Substitutions in a nanobody directed at a bacterial acylphosphatase

Target, a bacterial acylphosphatase: MSEPKDAPARDAGDVLVTVHGRVQGVGFRESMIAAAMALGVSGWVRNRIEGSVEAVLRGTPQARQALLRWSQRGPAAARVERVEVRPASAQESELVRDGFRRLETR

Starting nanobody: EVQLQASGGGFVQPGGSLRLSCAASGAIFSIGAMGWFRQAPGKEREFVSAITSGRVPIHYYADSVKGRFTISRDNSKNTVYLQMNSLRAEDTATYYCAWGTPDTGSGDYAYWGQGTQVTVSS

Co-folded model of the target and the binder:
């Protein structure tokens, strides 16, 4: 099965991304907002109490993938160990507005 | 030729656990992604999970398995694992591992292994 000959790349679903490692207190959320704006990705980002950074990404599949690749490195002070991706829930998607914004730690 | 062999399937009651393994040849393992797909009789093959190569892997999960399945890799053995917890009857399927260089986790995979059967029934 070979794409991308003429098959449409239709993926309307927002994705939830969880970044693990030394990723809090290193400017990760601020840098991610800047990267998302440059790539045309809407969504949100927040710290989790257990130490990860989580975000919802809305955009074209290509734009979402570009921001996802950015998150594997993050800002210079970060030490990313792994990234997890799944479809966002309805509640997570409901929080998306225009642009890419920071939410409260949870 | 590159051979992908999925193993670790079996019979389990609902709520049980299984761990699947998939080994791949050499240098190809260090590039691209390894994925798990499944197919139940009469249904189309569907994406389950995938993991990319590299120092900081991306772990992808289908919505149907989130929170229950965990994908991991052991680079020293060129092997990917799928830990399946809280199994349900609808997880019954033949599970296939695949390798490729997809643009997304669920995208195109070039090489496919033989399947391993997972049966979840009370």
């Amino acid at each position: 099965m070979s794409e991308p000959k003429d098959a449409p790349a239709r993926d309307a679903g927002d994705v939830l991304v969880t970044v693990h490692g030394r990723v809090q207190g290193v400017g990760f959320r601020e840098s991610m907002i800047a990267a998302a704006m440059a790539l045309g990705v809407s969504g949100w980002v927040r710290n989790r109490i257990e130490g990860s950074v989580e975000a919802v990404l809305r955009g074209t599949p290509q734009a979402r993938q570009a921001l996802l690749r950015w998150s594997q490195r993050g800002p210079a002070a970060a030490r990313v160990e792994r990234v997890e991706v799944r479809p966002a829930s309805a509640q997570e998607s409901e929080l998306v507005r225009d642009g890419f914004r920071r939410l409260e730690t949870r | 030729e590159v051979q992908l062999q999925a193993s670790g399937g079996g019979f389990v009651q609902p709520g049980g656990s299984l761990r699947l393994s998939c080994a791949a040849s050499g240098a190809i393992f260090s590039i691209g992604a390894m994925g798990w797909f499944r197919q139940a009789p009469g249904k189309e093959r569907e994406f389950v999970s995938a993991i990319t190569s590299g120092r900081v892997p991306i772990h992808y999960y289908a919505d149907s398995v989130k929170g229950r399945f965990t994908i991991s890799r052991d680079n020293s053995k060129n092997t990917v694992y799928l830990q399946m917890n809280s199994l349900r009857a609808e997880d019954t399927a033949t599970y296939y591992c695949a390798w490729g260089t997809p643009d997304t986790g669920s995208g195109d995979y070039a090489y496919w292994g033989q399947g391993t059967q997972v049966t979840v029934s009370s």

The site is an exposed strand of the target, V80 to P87, and the neighboring helix bearing L68 and Q72. The binder lays CDR2 and the adjoining framework along that strand, with backbone hydrogen bonds from its P57, H59 and Y61 to target V83 and V85. Further along, binder D63 rests on target P87, and binder K66 lies against the like-charged target R86. Numbering is sequential along each chain, not by an antibody scheme. All structures and effects on binding here are predictions, plausible estimates rather than measurements.

The first step makes I58E and D108S in the binder. I58 packs against target L68, Q72 and V83, while D108 in CDR3 sits near the like-charged target E3. The pair is predicted to be very harmful to binding, and no reliable pose emerges. Burying a carboxylate between helix and strand probably costs more than relieving the repulsion could repay.

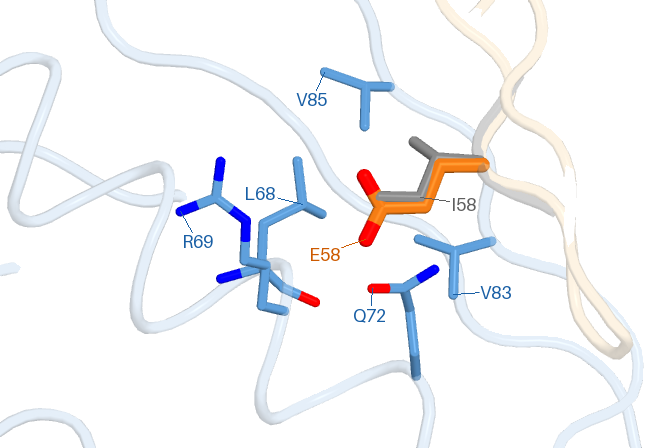
I58E near target L68, Q72 and V83, with the variant laid onto the earlier pose, the old side chain gray, the new one orange and target residues blue. The close-ups each come from a single predicted structure, whose polar contacts are dashed; some don't hold up in repeat predictions, and the text doesn't count them.

Next come F29S in CDR1 and T104V in CDR3, where neither original residue holds a steady contact with the target. Judged against the starting design, they confer improved predicted binding, and both are carried forward. The pose shifts, but neither new side chain settles on the target, so the contacts leave the gain unexplained.

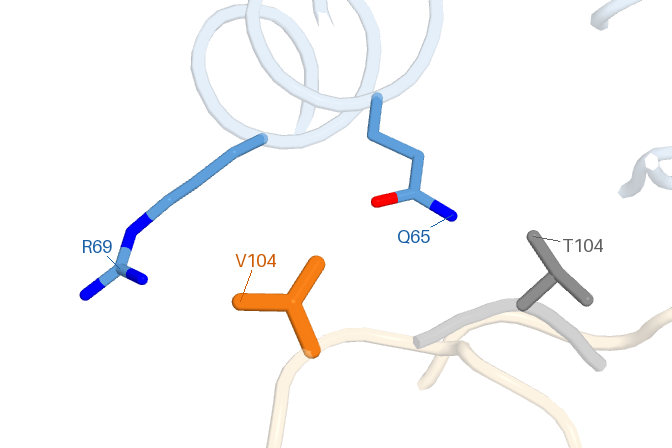
T104V near target Q65 and R69, with the old binder laid onto the new pose.

The following step combines G54R, P57V and I58V in CDR2. G54 has no steady partner, P57 pairs its backbone with target V83, and I58 lies against target L68, Q72 and V83. The binder is expected to show a large loss in affinity, with no dependable pose. Replacing both a glycine and a proline may upset the loop shape needed for strand pairing.

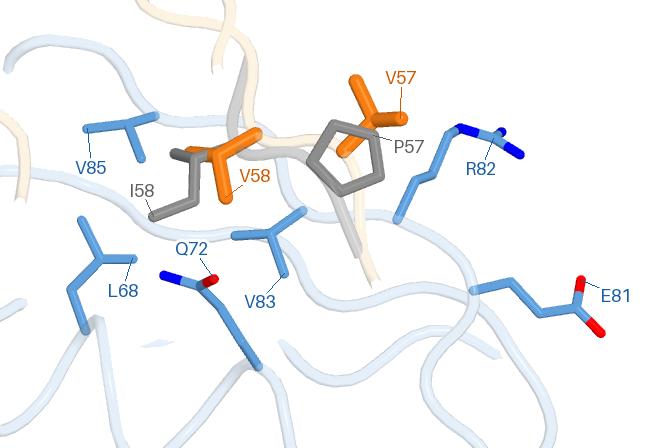
I58V and P57V beside target L68, Q72, R82 and V83.

V56Y, P57L and V104E follow. V56 packs on target Q72, V80 and R82 and hydrogen bonds to Q72 through its backbone; P57 pairs with target V83, and V104 has no steady contact. These presumably make the binder far inferior to the best design so far. It cannot be placed with confidence, perhaps because tyrosine crowds the valine's niche while the loop loses proline's rigidity.

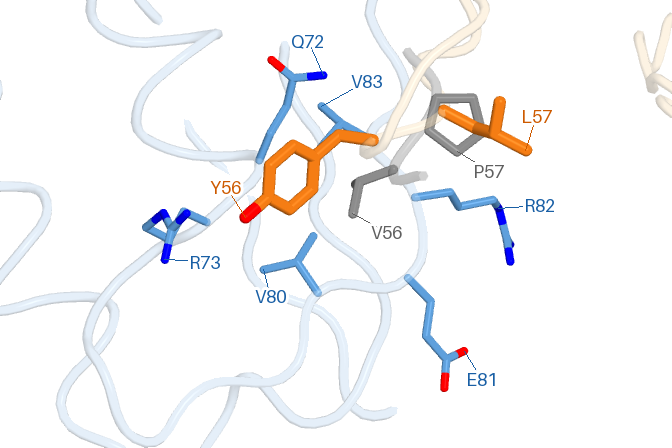
V56Y and P57L near target Q72, V80 and R82, with the variant laid onto the earlier pose.

P57H and H59F alter the strand pairing residues. P57 bonds to the backbone of target V83; H59 bonds to V83 and V85 and lies across target R82 and E84. For predicted binding, the combination is harmful. The new residues retain those contacts, but the pose moves and binder V56 loses target R82. Backbone pairing alone seems insufficient to hold the loop in its preferred position.

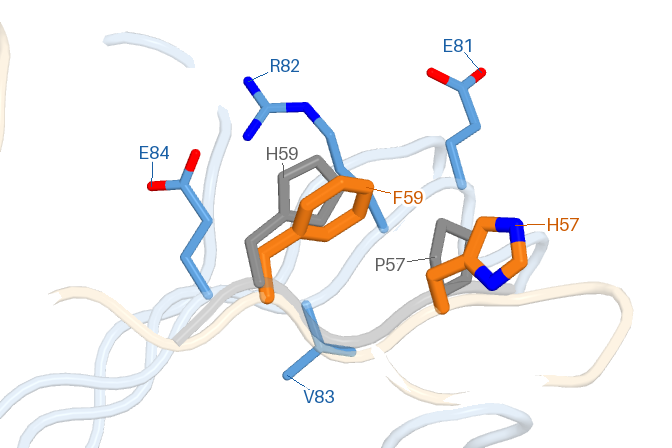
H59F and P57H along target E81, R82, V83 and E84.

The next step pairs I58V with G105P. I58 contacts target L68, Q72 and V83, and G105 grazes target R10. Together they confer essentially no change in modelled binding and are not kept. V58 touches only Q72, while P105 meets target P8. In a shifted pose, binder F37 and F47 engage target P4 and K5, although binder E46 nears the like-charged target D6. The added contacts may offset the lost packing.

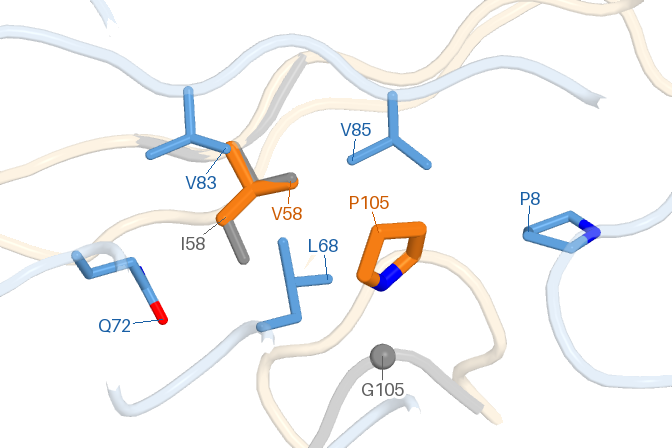
I58V and G105P with target P8, L68, Q72 and V83.

A33G, S53R and H59L come next. Only H59 has steady contacts, covering target R82 and E84 and pairing with V83 and V85. The binder is predicted to gain greatly in affinity, and this becomes the best design so far. L59 keeps the histidine's contacts, while G33 and R53 stay off the target. As the pose adjusts, binder P57 reaches target R82 and binder V104 reaches target V15. Leucine may suit the aliphatic stems of R82 and E84, though the credit cannot be divided among the three substitutions.

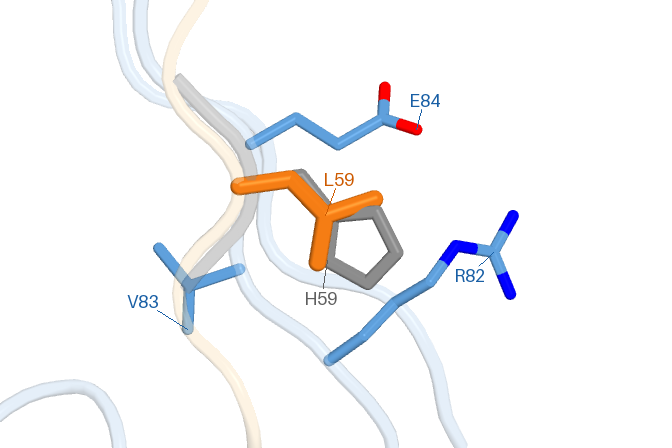
H59L beside target R82, V83 and E84.

Then come I58V and L59P. I58 now packs only on target Q72, and L59 pairs with target V83 and V85 while covering R82 and E84. These presumably leave the binder far inferior in binding, and no trustworthy pose is found. Proline is the likelier cause, since it lacks the amide hydrogen that strand pairing requires.

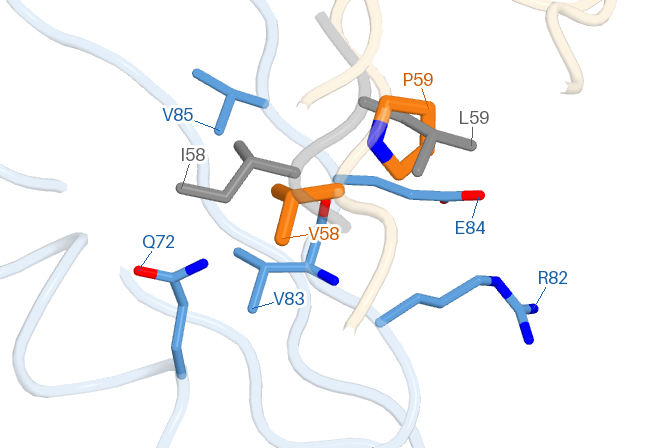
L59P and I58V near target R82, V83, E84 and V85, with the variant laid onto the earlier pose.

V56W is tried with I58V. V56 sits among target Q72, V80 and R82, and I58 touches Q72. The predicted effect on binding is severely harmful, again without a convincing pose. Since I58V was tolerated in one earlier combination, suspicion falls on the bulky indole, in keeping with the result for tyrosine.

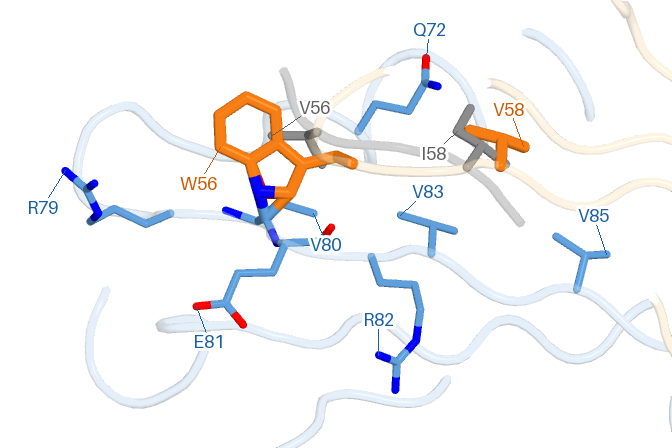
V56W and I58V beside target Q72, V80, R82 and V83.

The next step makes D103E and S106T in CDR3. D103 only brushes target Q65, and S106 has no steady partner. Against the best design so far, they confer improved computed binding and are carried forward. E103 packs on Q65 and T106 grazes target P8. Binder Y60 now hydrogen bonds to Q65, and binder V104 trades target V15 for target P61, adding a backbone hydrogen bond to Q65. Glutamate's extra methylene plausibly helps the loop close around this glutamine.

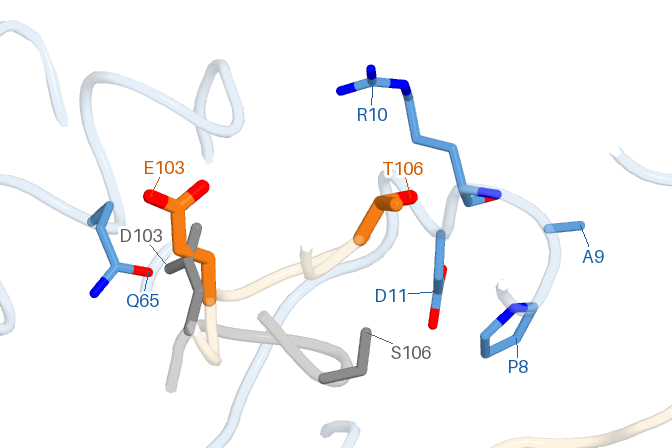
D103E and S106T with target P8, A9 and Q65.

L59Y comes with the reversion T106S. L59 pairs with target V83 and V85 and packs on E84; T106 lightly touches target P8. The binder is expected to lose affinity. Y59 keeps the pairing and adds target R82, binder I58 and Y60 gain target L68, and S106 has no steady contact. The added packing does not explain a loss, but either the aromatic ring or the missing threonine methyl could contribute.

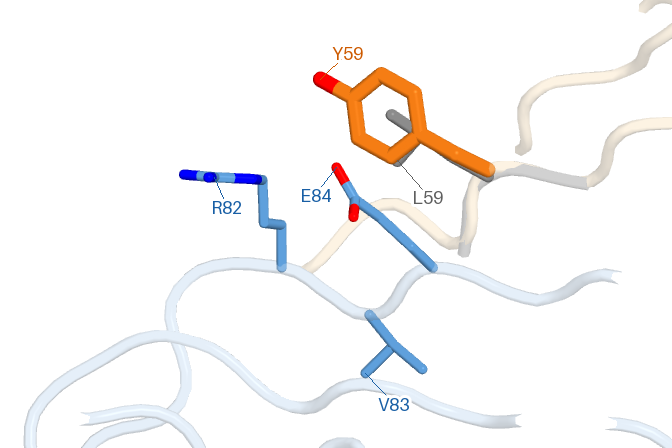
L59Y beside target R82, V83 and E84.

R55H and P57M follow. R55 has no steady contact, whereas P57 packs on target R82 and pairs with V83. In binding, these presumably make the design far inferior to the best so far. H55 stays free, and M57 even adds backbone bonding to target E81. However, binder V56 loses target R82 and its hydrogen bond to Q72, and binder Y60 loses its bond to target Q65. Proline may serve mainly to position its neighbors.

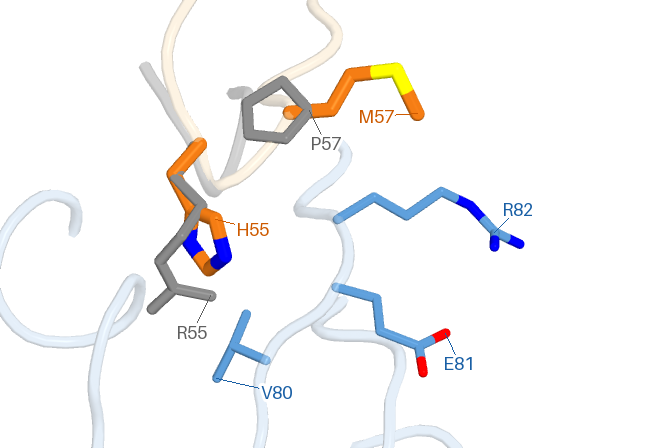
P57M and R55H near target V80, E81 and R82.

The next pair is P57E and I58G, replacing the proline against target R82 and V83 and the isoleucine against target Q72 and V83. They are predicted to be very harmful to binding, leaving no credible pose. Losing both a rigid ring and a hydrophobic side chain probably leaves the segment too flexible and poorly packed.

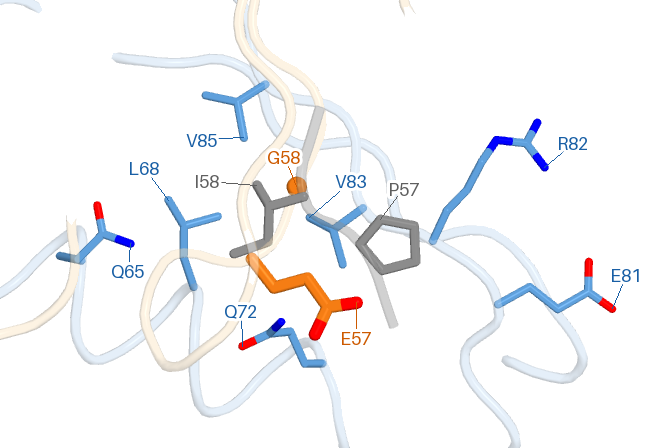
I58G and P57E near target Q72, R82 and V83, with the variant laid onto the earlier pose.

I58F, P102D and G105R are made together. I58 packs on target Q72 and V83, while P102 and G105 just brush target Q65 and A9, respectively. The set confers greatly diminished predicted binding. F58 adds target L68, D102 skims Q65 and R69, and R105 hydrogen bonds to Q65. But the pose shifts: binder Y60 loses its bond to Q65, binder E103 leaves it, and binder D63 leaves target P87. The larger side chains seem to displace a better arrangement.

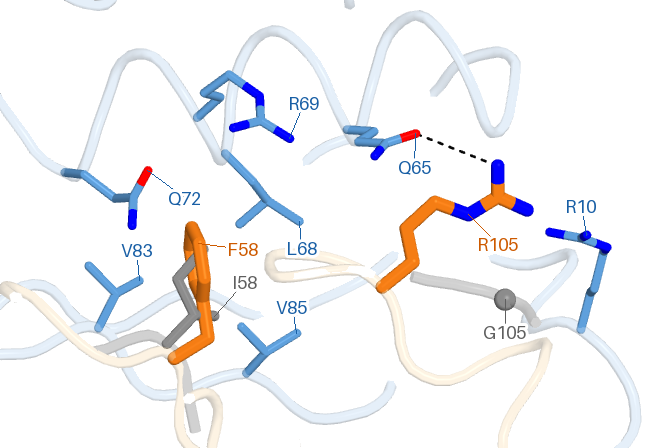
I58F and G105R with target Q65, L68, Q72 and V83.

Next are R55K, V56L and G105D. R55 has no steady partner, V56 nestles among target Q72, V80 and R82, and G105 grazes target A9. The binder is predicted to show a large drop in affinity. D105 packs on target P61 and forms a salt bridge with target R64, but L56 retains only Q72, and binder P57 loses R82. Leucine probably fits less well than the compact valine, at a cost the salt bridge does not recover.

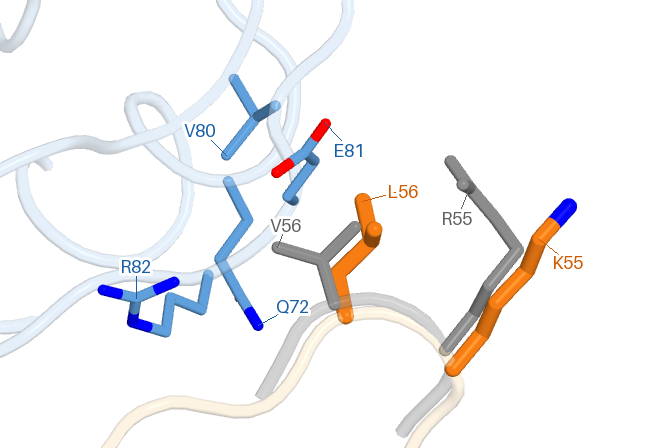
V56L and R55K near target Q72, V80 and R82.

L59H and V104T restore two starting residues. L59 lies along target V83 to V85, and V104 packs on target P61 with its backbone bonded to Q65. The reversions presumably make the binder far inferior in binding. H59 keeps the pairing and touches target R82 and E84, but T104 merely grazes target V15, and binder Y60 loses its bond to Q65. This supports the value of at least one of the two hydrophobic residues.

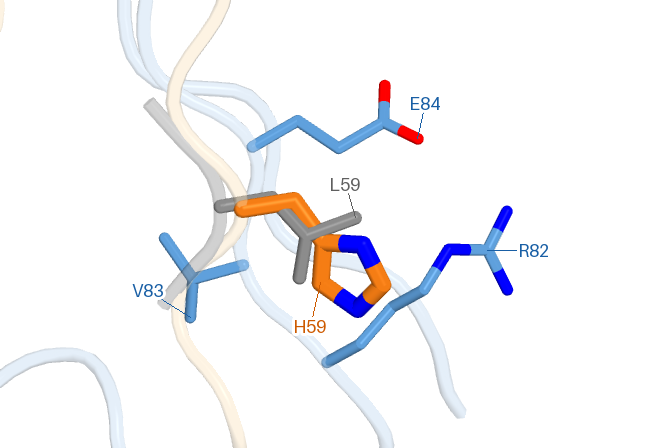
L59H beside target R82, V83 and E84.

L59D and E103R follow, replacing the leucine on target E84 and the glutamate on target Q65. For modelled binding, they are harmful. D59 preserves the strand pairing and forms a salt bridge with target R82, and R103 still packs on Q65, but binder V104 loses target P61. The ion pair may be worth little when exposed to water and close to the acidic E84.

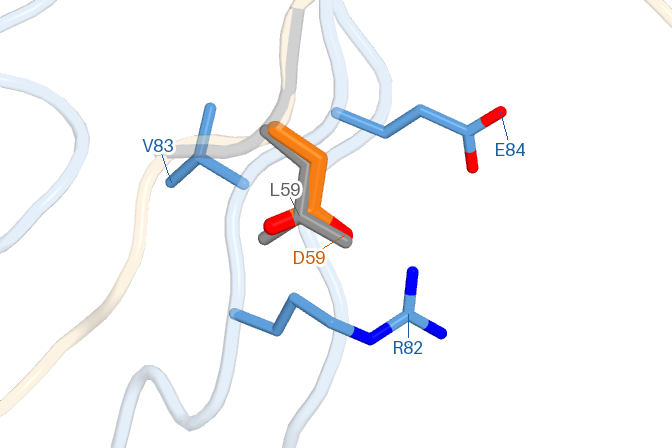
L59D beside target R82, V83 and E84.

V56M, P57K and V104L come next. V56 and P57 both touch target R82, V56 also holds Q72 and V80, and V104 engages target P61 and Q65. They confer much weaker predicted binding than the best design so far. L104 spreads over target V15, R64, Q65, L68 and V85, and K57 keeps the proline's contacts. In the shifted pose, though, M56 loses R82 and the bond to Q72, while binder Y60 and E103 lose their hold on Q65. Broader packing apparently cannot replace these interactions.

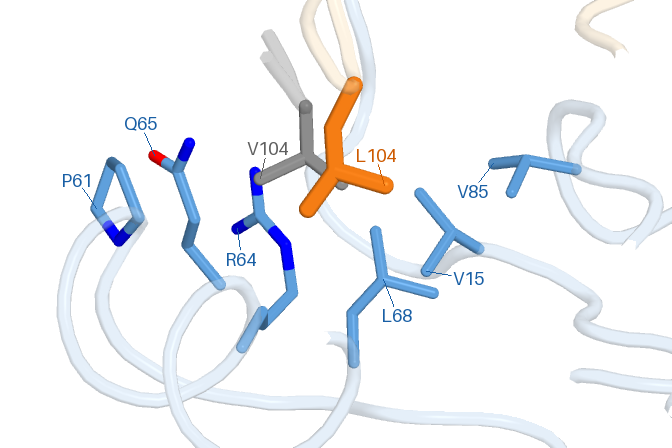
V104L among target V15, P61, R64, Q65, L68 and V85.

Another step combines I58L and V104S. I58 packs on target Q72 and V83, and V104 engages target P61 and Q65. The binder is expected to show a loss in affinity. L58 adds target L68, but S104 has no steady contact. The pose moves, undoing the interactions of binder Y60 and E103 with Q65 and of binder D63 with target P87. Serine is probably too small and polar to seat CDR3, although the change at 58 may contribute.

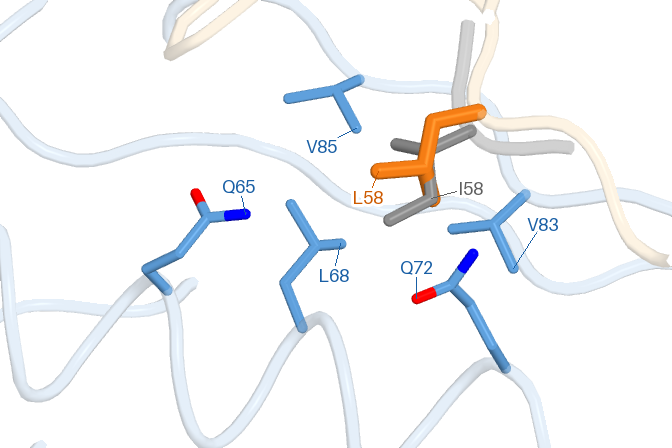
I58L with target L68, Q72 and V83.

The best design overall carries F29S, A33G, S53R, H59L, D103E, T104V and S106T. It has a confidently modelled interface and is predicted to bind far better than the start.

Final nanobody: EVQLQASGGGFVQPGGSLRLSCAASGAISSIGGMGWFRQAPGKEREFVSAITRGRVPILYYADSVKGRFTISRDNSKNTVYLQMNSLRAEDTATYYCAWGTPEVGTGDYAYWGQGTQVTVSS

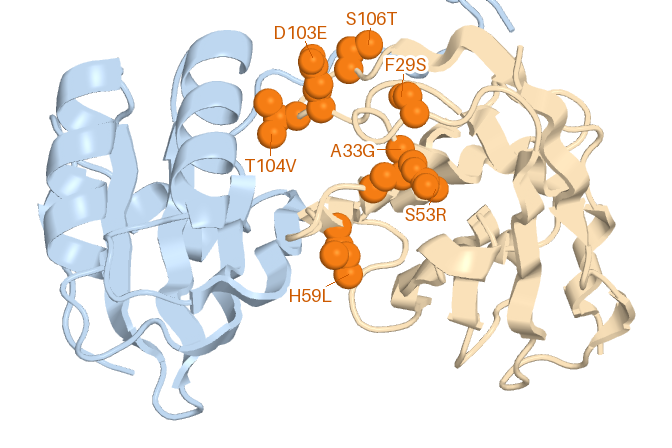
The whole final complex, with the target pale blue, the binder pale orange and the side chains that differ from the start as orange spheres.

The predictions favor a binder that pairs backbone to backbone with target V83 and V85, through binder positions 57, 59 and 61. Along this segment they favor a compact valine at 56 against target Q72, V80 and R82, a rigid proline at 57, isoleucine at 58 against Q72 and V83, and leucine at 59 over E84. On the helix, they favor surrounding target Q65 with a hydrogen bond from binder Y60, packing from a long side chain such as E103, and the backbone of V104, whose small hydrophobic side chain rests on target P61.

The predictions disfavor larger residues at 56, replacing the proline at 57, charge or glycine at 58, proline at 59 and polar residues at 104. Because substitutions always came in groups, each preference is an inference. Extra salt bridges and broader packing repeatedly accompany weaker predicted binding, so the favored course is to preserve the CDR2 fit and the arrangement around target Q65 before adding contacts.